A lone proline, just ahead of a run of charged loop residues, marked the site on the target, a DUF2147 domain-containing protein from Rhodobacterales. The binder was a nanobody, numbered sequentially along its chain. All structures and binding changes here were computed, not measured.

Target: MLALPVQADVVHGVWQTQPDDKGQIGHVRISDCGAALCGTIVRAYDKTGNEITTKNVGKQIVSKMTPTAGGAYEGRVLVPKFNRSLNGKMEVKGKRLKISGCLLGICNSRTWIRVN

Starting nanobody: QVQLQESGGGLVEAGGSLRLSCLGSGLVSDLFAVGWFRQAPGKEREFVASIYLDSGSTNYADSVKGRFTISRDNAKNTVYLQMSSLKPEDTAVYYCAGQVGARFAVWGQGTQVTVSS

Structure prediction before any mutation:
Amino acid sequence: MLALPVQADVVHGVWQTQPDDKGQIGHVRISDCGAALCGTIVRAYDKTGNEITTKNVGKQIVSKMTPTAGGAYEGRVLVPKFNRSLNGKMEVKGKRLKISGCLLGICNSRTWIRVN
Amino acid sequence: QVQLQESGGGLVEAGGSLRLSCLGSGLVSDLFAVGWFRQAPGKEREFVASIYLDSGSTNYADSVKGRFTISRDNAKNTVYLQMSSLKPEDTAVYYCAGQVGARFAVWGQGTQVTVSS
Repeated sequence: MLALPVQADVVHGVWQTQPDDKGQIGHVRISDCGAALCGTIVRAYDKTGNEITTKNVGKQIVSKMTPTAGGAYEGRVLVPKFNRSLNGKMEVKGKRLKISGCLLGICNSRTWIRVN
Repeated sequence: QVQLQESGGGLVEAGGSLRLSCLGSGLVSDLFAVGWFRQAPGKEREFVASIYLDSGSTNYADSVKGRFTISRDNAKNTVYLQMSSLKPEDTAVYYCAGQVGARFAVWGQGTQVTVSS
């Protein structure tokens, strides 16, 4: 019996973050981590577009993401500047990934763009 | 493909103001950000300012903070650089550039800004 190919999760891949307050951006790889999804910073770039090495490369900034109703995911998001973990959500629409997190009743979202 | 065209350059007295415009055409939705760079004669091109097109987040070189403001009008596919309190050292060719992926890969032709003393 031939097994059908298993489709990768639509959120798998590499995503480019929005810039931080220094204009730095990252590439985050989202992949399986056990029964959940995790995201790790695999490359960083400065505000002029040059690749740089930072302490954030290698950090897992999305973790414990599990599906919810409606095709979104809930889990944890690490804010590297403050080293603070938040309750987070992520949702894919085409080439865009919306990442949201809440701290003290204030919620922010960011949109990451698929690289591959 | 994306094309960028600068306008608004010219001659201005020190202390004066100018507004540069960067008009995008083509697949402008592929850009993450638009930035302004400048190059004075005999110097390397330097970063001036950038704006991330999705969120509106901005970054500035230290030499222009408080004097220059970058802004966008996504409906017009235009990014502006409002320059105030201009100094002779701001004299340069100003380029707008589009960030494709992580790199500024699409460049305009440049517009000359000359600040007289």

The first variant of the nanobody was Gly101→Asn + Phe104→Leu, in CDR3. The glycine's backbone had hydrogen-bonded to target Gln16, and the phenylalanine had rested on target Thr48. The sequence containing these swaps was predicted to bind far more loosely. It could not be placed reliably, leaving the cause open.

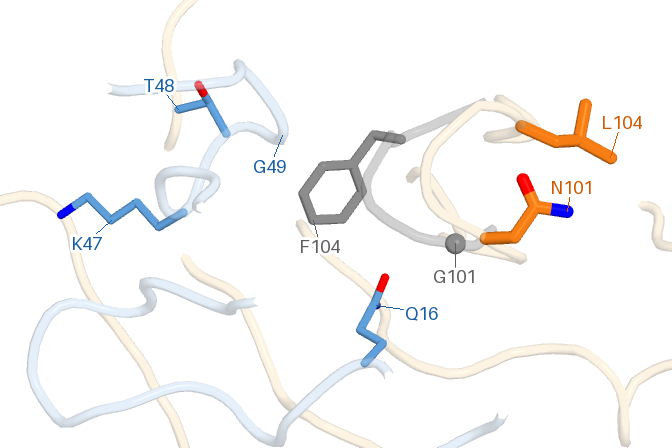
Gly101→Asn + Phe104→Leu overlaid on the earlier pose near target Gln16 and Thr48, with old side chains gray, new ones orange and target residues blue. Each close-up shows one of several predicted models, with close polar atoms joined by dashes; the text follows the consensus of the predictions, so the two can differ.

Phe32→Ile + Asp54→Ser replaced a CDR1 ring lying against target Gln16 and Ile113, and a CDR2 carboxylate paired with target Arg96. This variant was expected to bind far less tightly than the running best. No dependable complex emerged; losing the ring, the salt bridge or both could have been responsible.

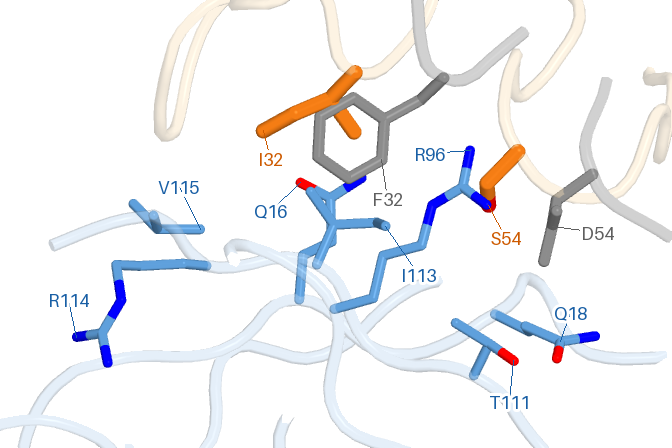
Phe32→Ile + Asp54→Ser near target Gln16, Arg96 and Ile113.

In Asn59→Trp + Gln99→Arg, the CDR2 asparagine had hydrogen-bonded to the backbone of target Gly23, while the CDR3 glutamine had grazed target Ile25. The prediction was that the pair strengthened binding, and it became the running best. Trp59 covered target Pro19, Lys22 and Gly23 and bonded to the backbone of target Asp21, while Arg99 bonded to that of target Asp46. Binder Arg103 gained a salt bridge to target Glu51, and binder Tyr52 lost target Gln18. Either swap could have helped by engaging a target loop.

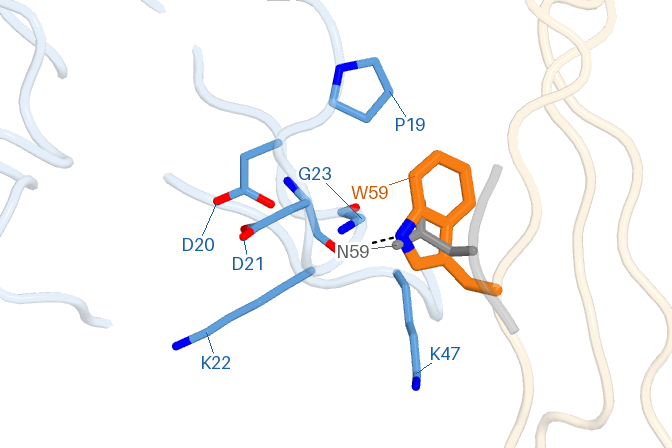
Asn59→Trp beside the target loop from Pro19 to Gly23.

Arg99→Glu + Gly101→His changed the arginine bonded to target Asp46 and a glycine now only brushing target Gln16. Against the target, this made for a far worse predicted binder, with no trustworthy placement. Glutamate cannot donate a hydrogen bond to a backbone carbonyl and may have been repelled by Asp46, though histidine's bulk was also suspect.

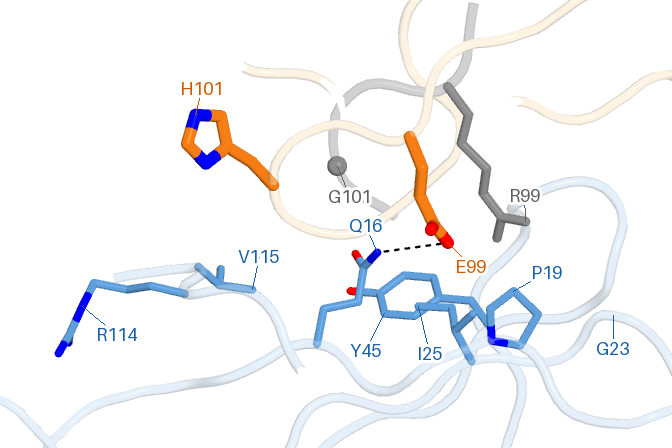
Arg99→Glu + Gly101→His near target Gln16, Ile25 and Tyr45.

Trp59→Tyr + Gly101→Leu altered the ring on the target's Pro19 loop and the same glycine by target Gln16. The resulting sequence bound more tightly in the model, and both swaps were kept. Tyr59 retained the loop packing, added target Lys47 and moved its hydrogen bond to the backbone of target Asp20. Leu101 bonded through its backbone to Gln16 and leaned on target Val115. Extra nonpolar contact at either position plausibly explained the gain.

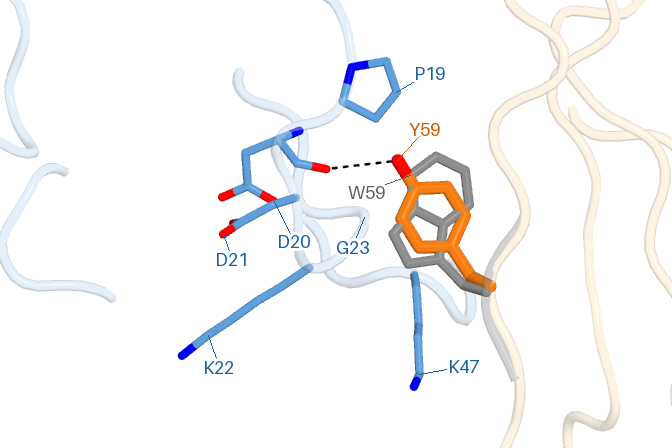
Trp59→Tyr among target Pro19, Asp20, Lys22 and Lys47.

Ser55→Asp + Gly56→Asp involved CDR2 residues with no lasting hold on the target. This variant was expected to bind about as tightly as the running best, and was set aside. Neither aspartate found a partner, so the charges probably faced solvent.

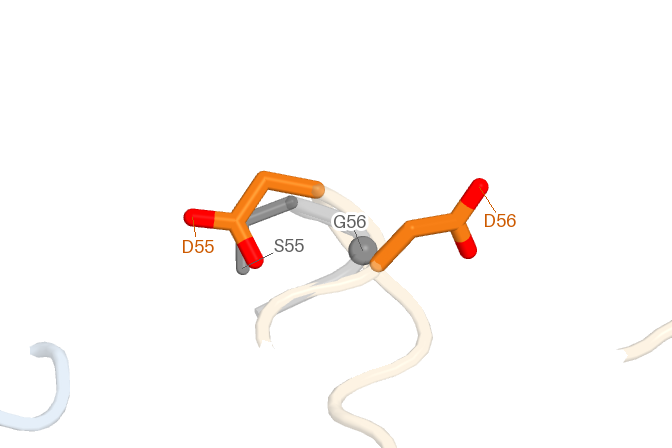
Ser55→Asp + Gly56→Asp, with no target residue near enough to draw.

Phe32→His + Phe104→Leu exchanged one ring touching target Ile113 and another lying over target Thr48 and Gly49. The calculation suggested that this greatly weakened binding. No credible pose remained. Histidine is more polar and leucine lacks a flat face, so either could have spoiled the packing.

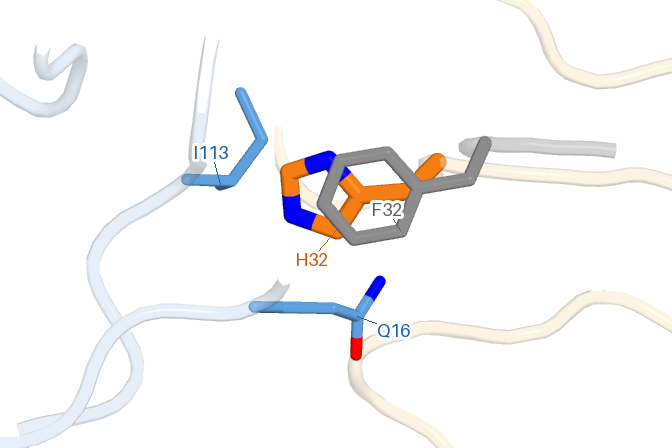
Phe32→His near target Gln16 and Ile113.

In Val28→Ile + Arg103→Tyr, the CDR1 valine had no regular partner, and the CDR3 arginine sat near the like-charged target Arg43. The pair made for an essentially unchanged predicted binder and was dropped. Ile28 stayed uninvolved, while Tyr103 settled against target Tyr45 without evident benefit.

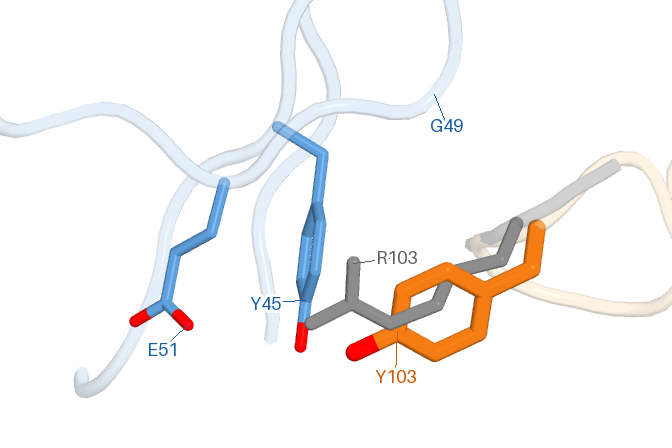
Arg103→Tyr near target Tyr45, Gly49 and Glu51.

Arg103→Tyr + Ala105→Ser replaced that arginine near target Arg43 again, along with a CDR3 alanine outside the interface. This sequence was modelled to bind with roughly unchanged tightness and was not kept. Tyr103 both touched and hydrogen-bonded to target Tyr45, binder Leu101 added packing against target Gln16, and Ser105 stayed free. The added contacts did not explain the flat result.

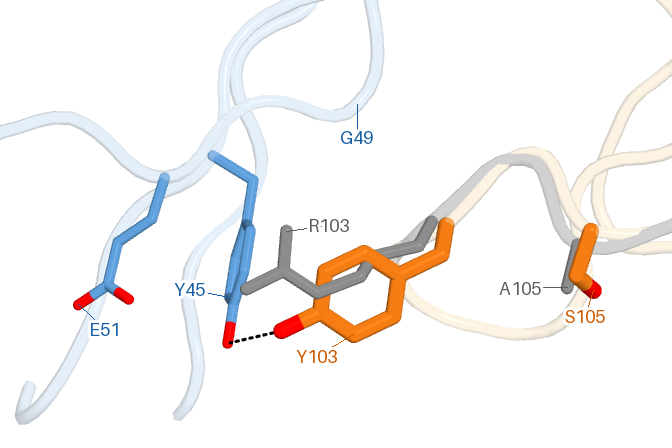
Arg103→Tyr + Ala105→Ser with target Tyr45 and Glu51.

Tyr52→Ile + Leu53→Trp changed CDR2 neighbors, the first touching target Pro19 and the second lacking a stable contact. The variant was expected to bind more tightly than the running best, and replaced it. Ile52 still met Pro19, Trp53 found no partner, and binder Phe32 now reached the proline too. The smaller residue at 52 may have made room, but neither swap was tested alone.

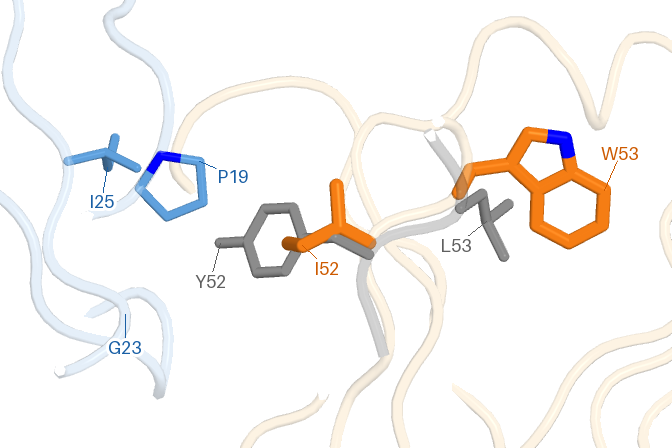
Tyr52→Ile + Leu53→Trp near target Pro19, Gly23 and Ile25.

Before Phe32→Arg + Arg103→Val, the ring had nestled among target Pro19, Ile25 and Ile113, and the arginine had paired with target Glu51. The prediction was that binding weakened sharply, and no reliable arrangement was found. Since position 103 had tolerated tyrosine, a charge in the nonpolar patch seemed the likelier cause.

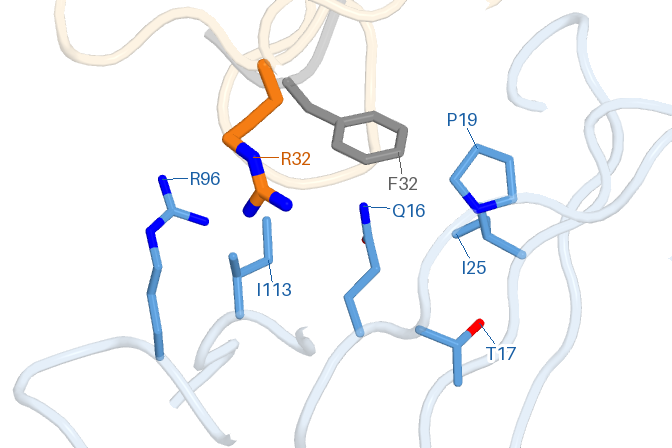
Phe32→Arg overlaid on the earlier pose by target Pro19, Ile25 and Ile113.

Asp54→Thr + Tyr59→Trp changed the partner of target Arg96 and the ring bonded to target Asp20. Together they made for a much worse computed binder. Thr54 held nothing, and Trp59 kept the packing without the hydrogen bond. Tryptophan had featured in an earlier improvement, so I suspected mainly the lost salt bridge.

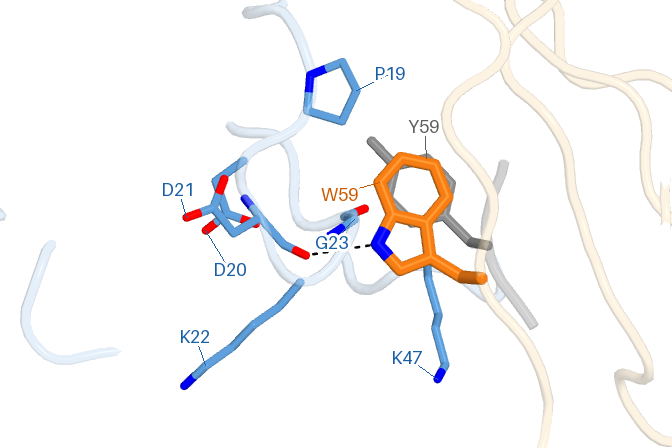
Tyr59→Trp beside target Pro19, Asp20 and Lys47.

Tyr59→Gln + Arg99→Glu replaced the ring spanning the target's Pro19 loop and Lys47, and the arginine bonded to target Asp46. This sequence was predicted to bind far more loosely. Its position was unresolved, as in the earlier Glu99 variant, which hinted at charge repulsion without clearing the glutamine.

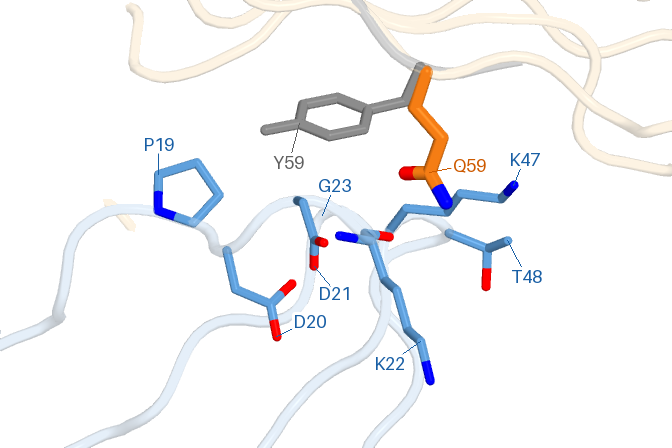
Tyr59→Gln overlaid on the earlier pose by target Pro19, Lys22 and Lys47.

Tyr59→Asn + Leu101→Phe exchanged the same loop-spanning ring and the leucine touching target Gln16 and Val115. The variant was expected to bind much less tightly than the running best. It gave no convincing complex. Asparagine had been compatible with the starting pose, so crowding by phenylalanine may have compounded the loss of tyrosine.

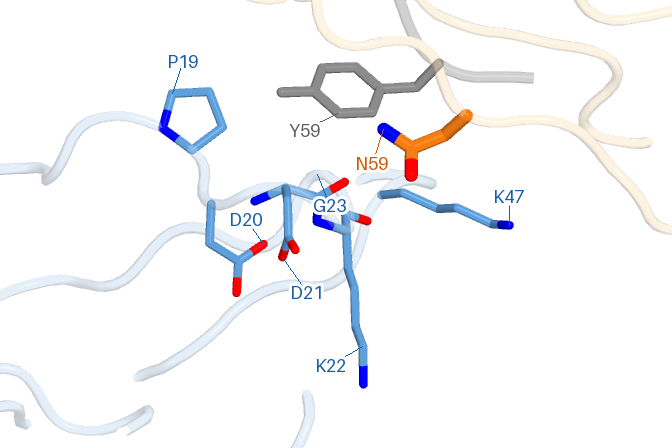
Tyr59→Asn near target Pro19, Gly23 and Lys47.

In Leu101→Ile + Phe104→Tyr, the leucine had met target Gln16 and Val115, and the ring had covered target Thr48 and Gly49. The model indicated that these swaps weakened binding. Ile101 kept both contacts and binder Arg103 gained target Tyr45, but Tyr104 lost Gly49. The added hydroxyl may have shifted the ring off that loop.

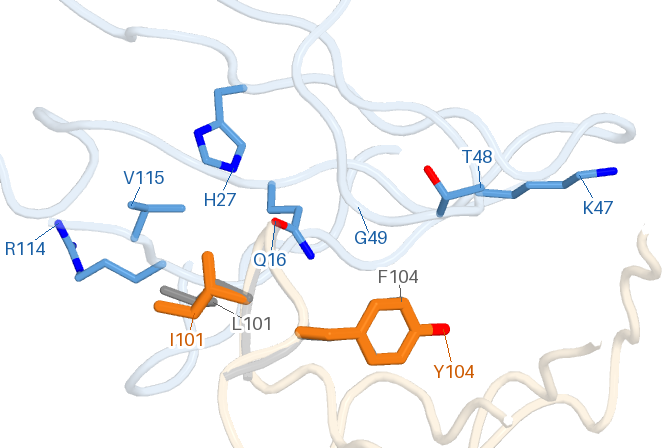
Leu101→Ile + Phe104→Tyr with target Gln16, Thr48, Gly49 and Val115.

Ser50→Pro + Phe104→Trp altered a CDR2 serine skimming target Lys47 and the ring over target Thr48 and Gly49. This made for a worse predicted binder. Pro50 had no partner, and Trp104 kept Thr48 and bonded to the Lys47 backbone but left Gly49. Binder Phe32 gained target Gln18, whereas binder Phe47 lost target Thr48 and binder Tyr59 lost target Asp20 and Lys22. Either the rigid proline or the larger ring could have displaced the interface.

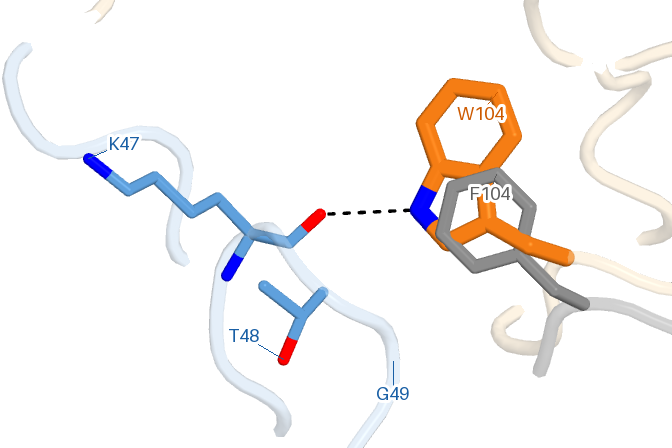
Phe104→Trp against target Lys47, Thr48 and Gly49.

Phe32→His + Leu101→Thr replaced the ring among target Pro19, Ile25 and Ile113 and the leucine on target Val115. The sequence was computed to bind far more loosely, with no settled pose. Both swaps brought polar groups to nonpolar contacts, a likely reason for the decline.

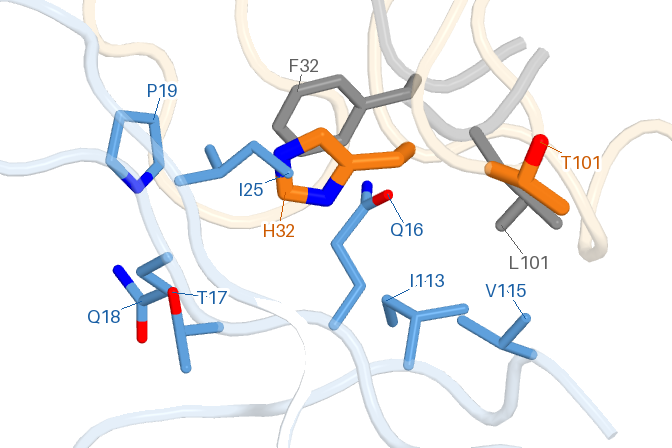
Phe32→His + Leu101→Thr near target Pro19, Ile25, Ile113 and Val115.

The overall best carried Tyr52→Ile + Leu53→Trp + Asn59→Tyr + Gln99→Arg + Gly101→Leu. It had a confidently modelled interface and was predicted to bind far better than the start.

Final nanobody: QVQLQESGGGLVEAGGSLRLSCLGSGLVSDLFAVGWFRQAPGKEREFVASIIWDSGSTYYADSVKGRFTISRDNAKNTVYLQMSSLKPEDTAVYYCAGRVLARFAVWGQGTQVTVSS

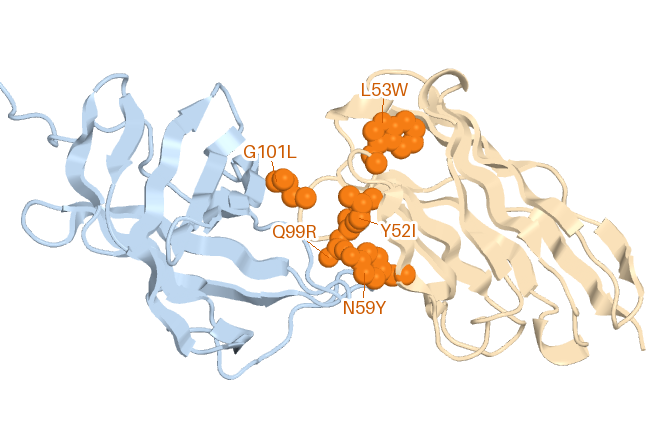
The final complex, with the target pale blue, the binder pale orange and side chains differing from the start as orange spheres.

For this target, the predictions favored nonpolar cover: binder Phe32 on target Pro19, Ile25 and Ile113, binder Ile52 on that proline, binder Leu101 on target Val115, and binder Phe104 over target Thr48 and Gly49. They also favored tyrosine at binder position 59 to span two target loops, aspartate at 54 facing target Arg96, and arginine at 99 reaching the target's Asp46 backbone. Binder positions 28, 55, 56, 103 and 105 accepted some change without gain. Because swaps came in pairs, the warnings remained inferences: avoid polar residues at binder position 32, an acid at 99, loss of the charge at 54, and resizing the ring at 104.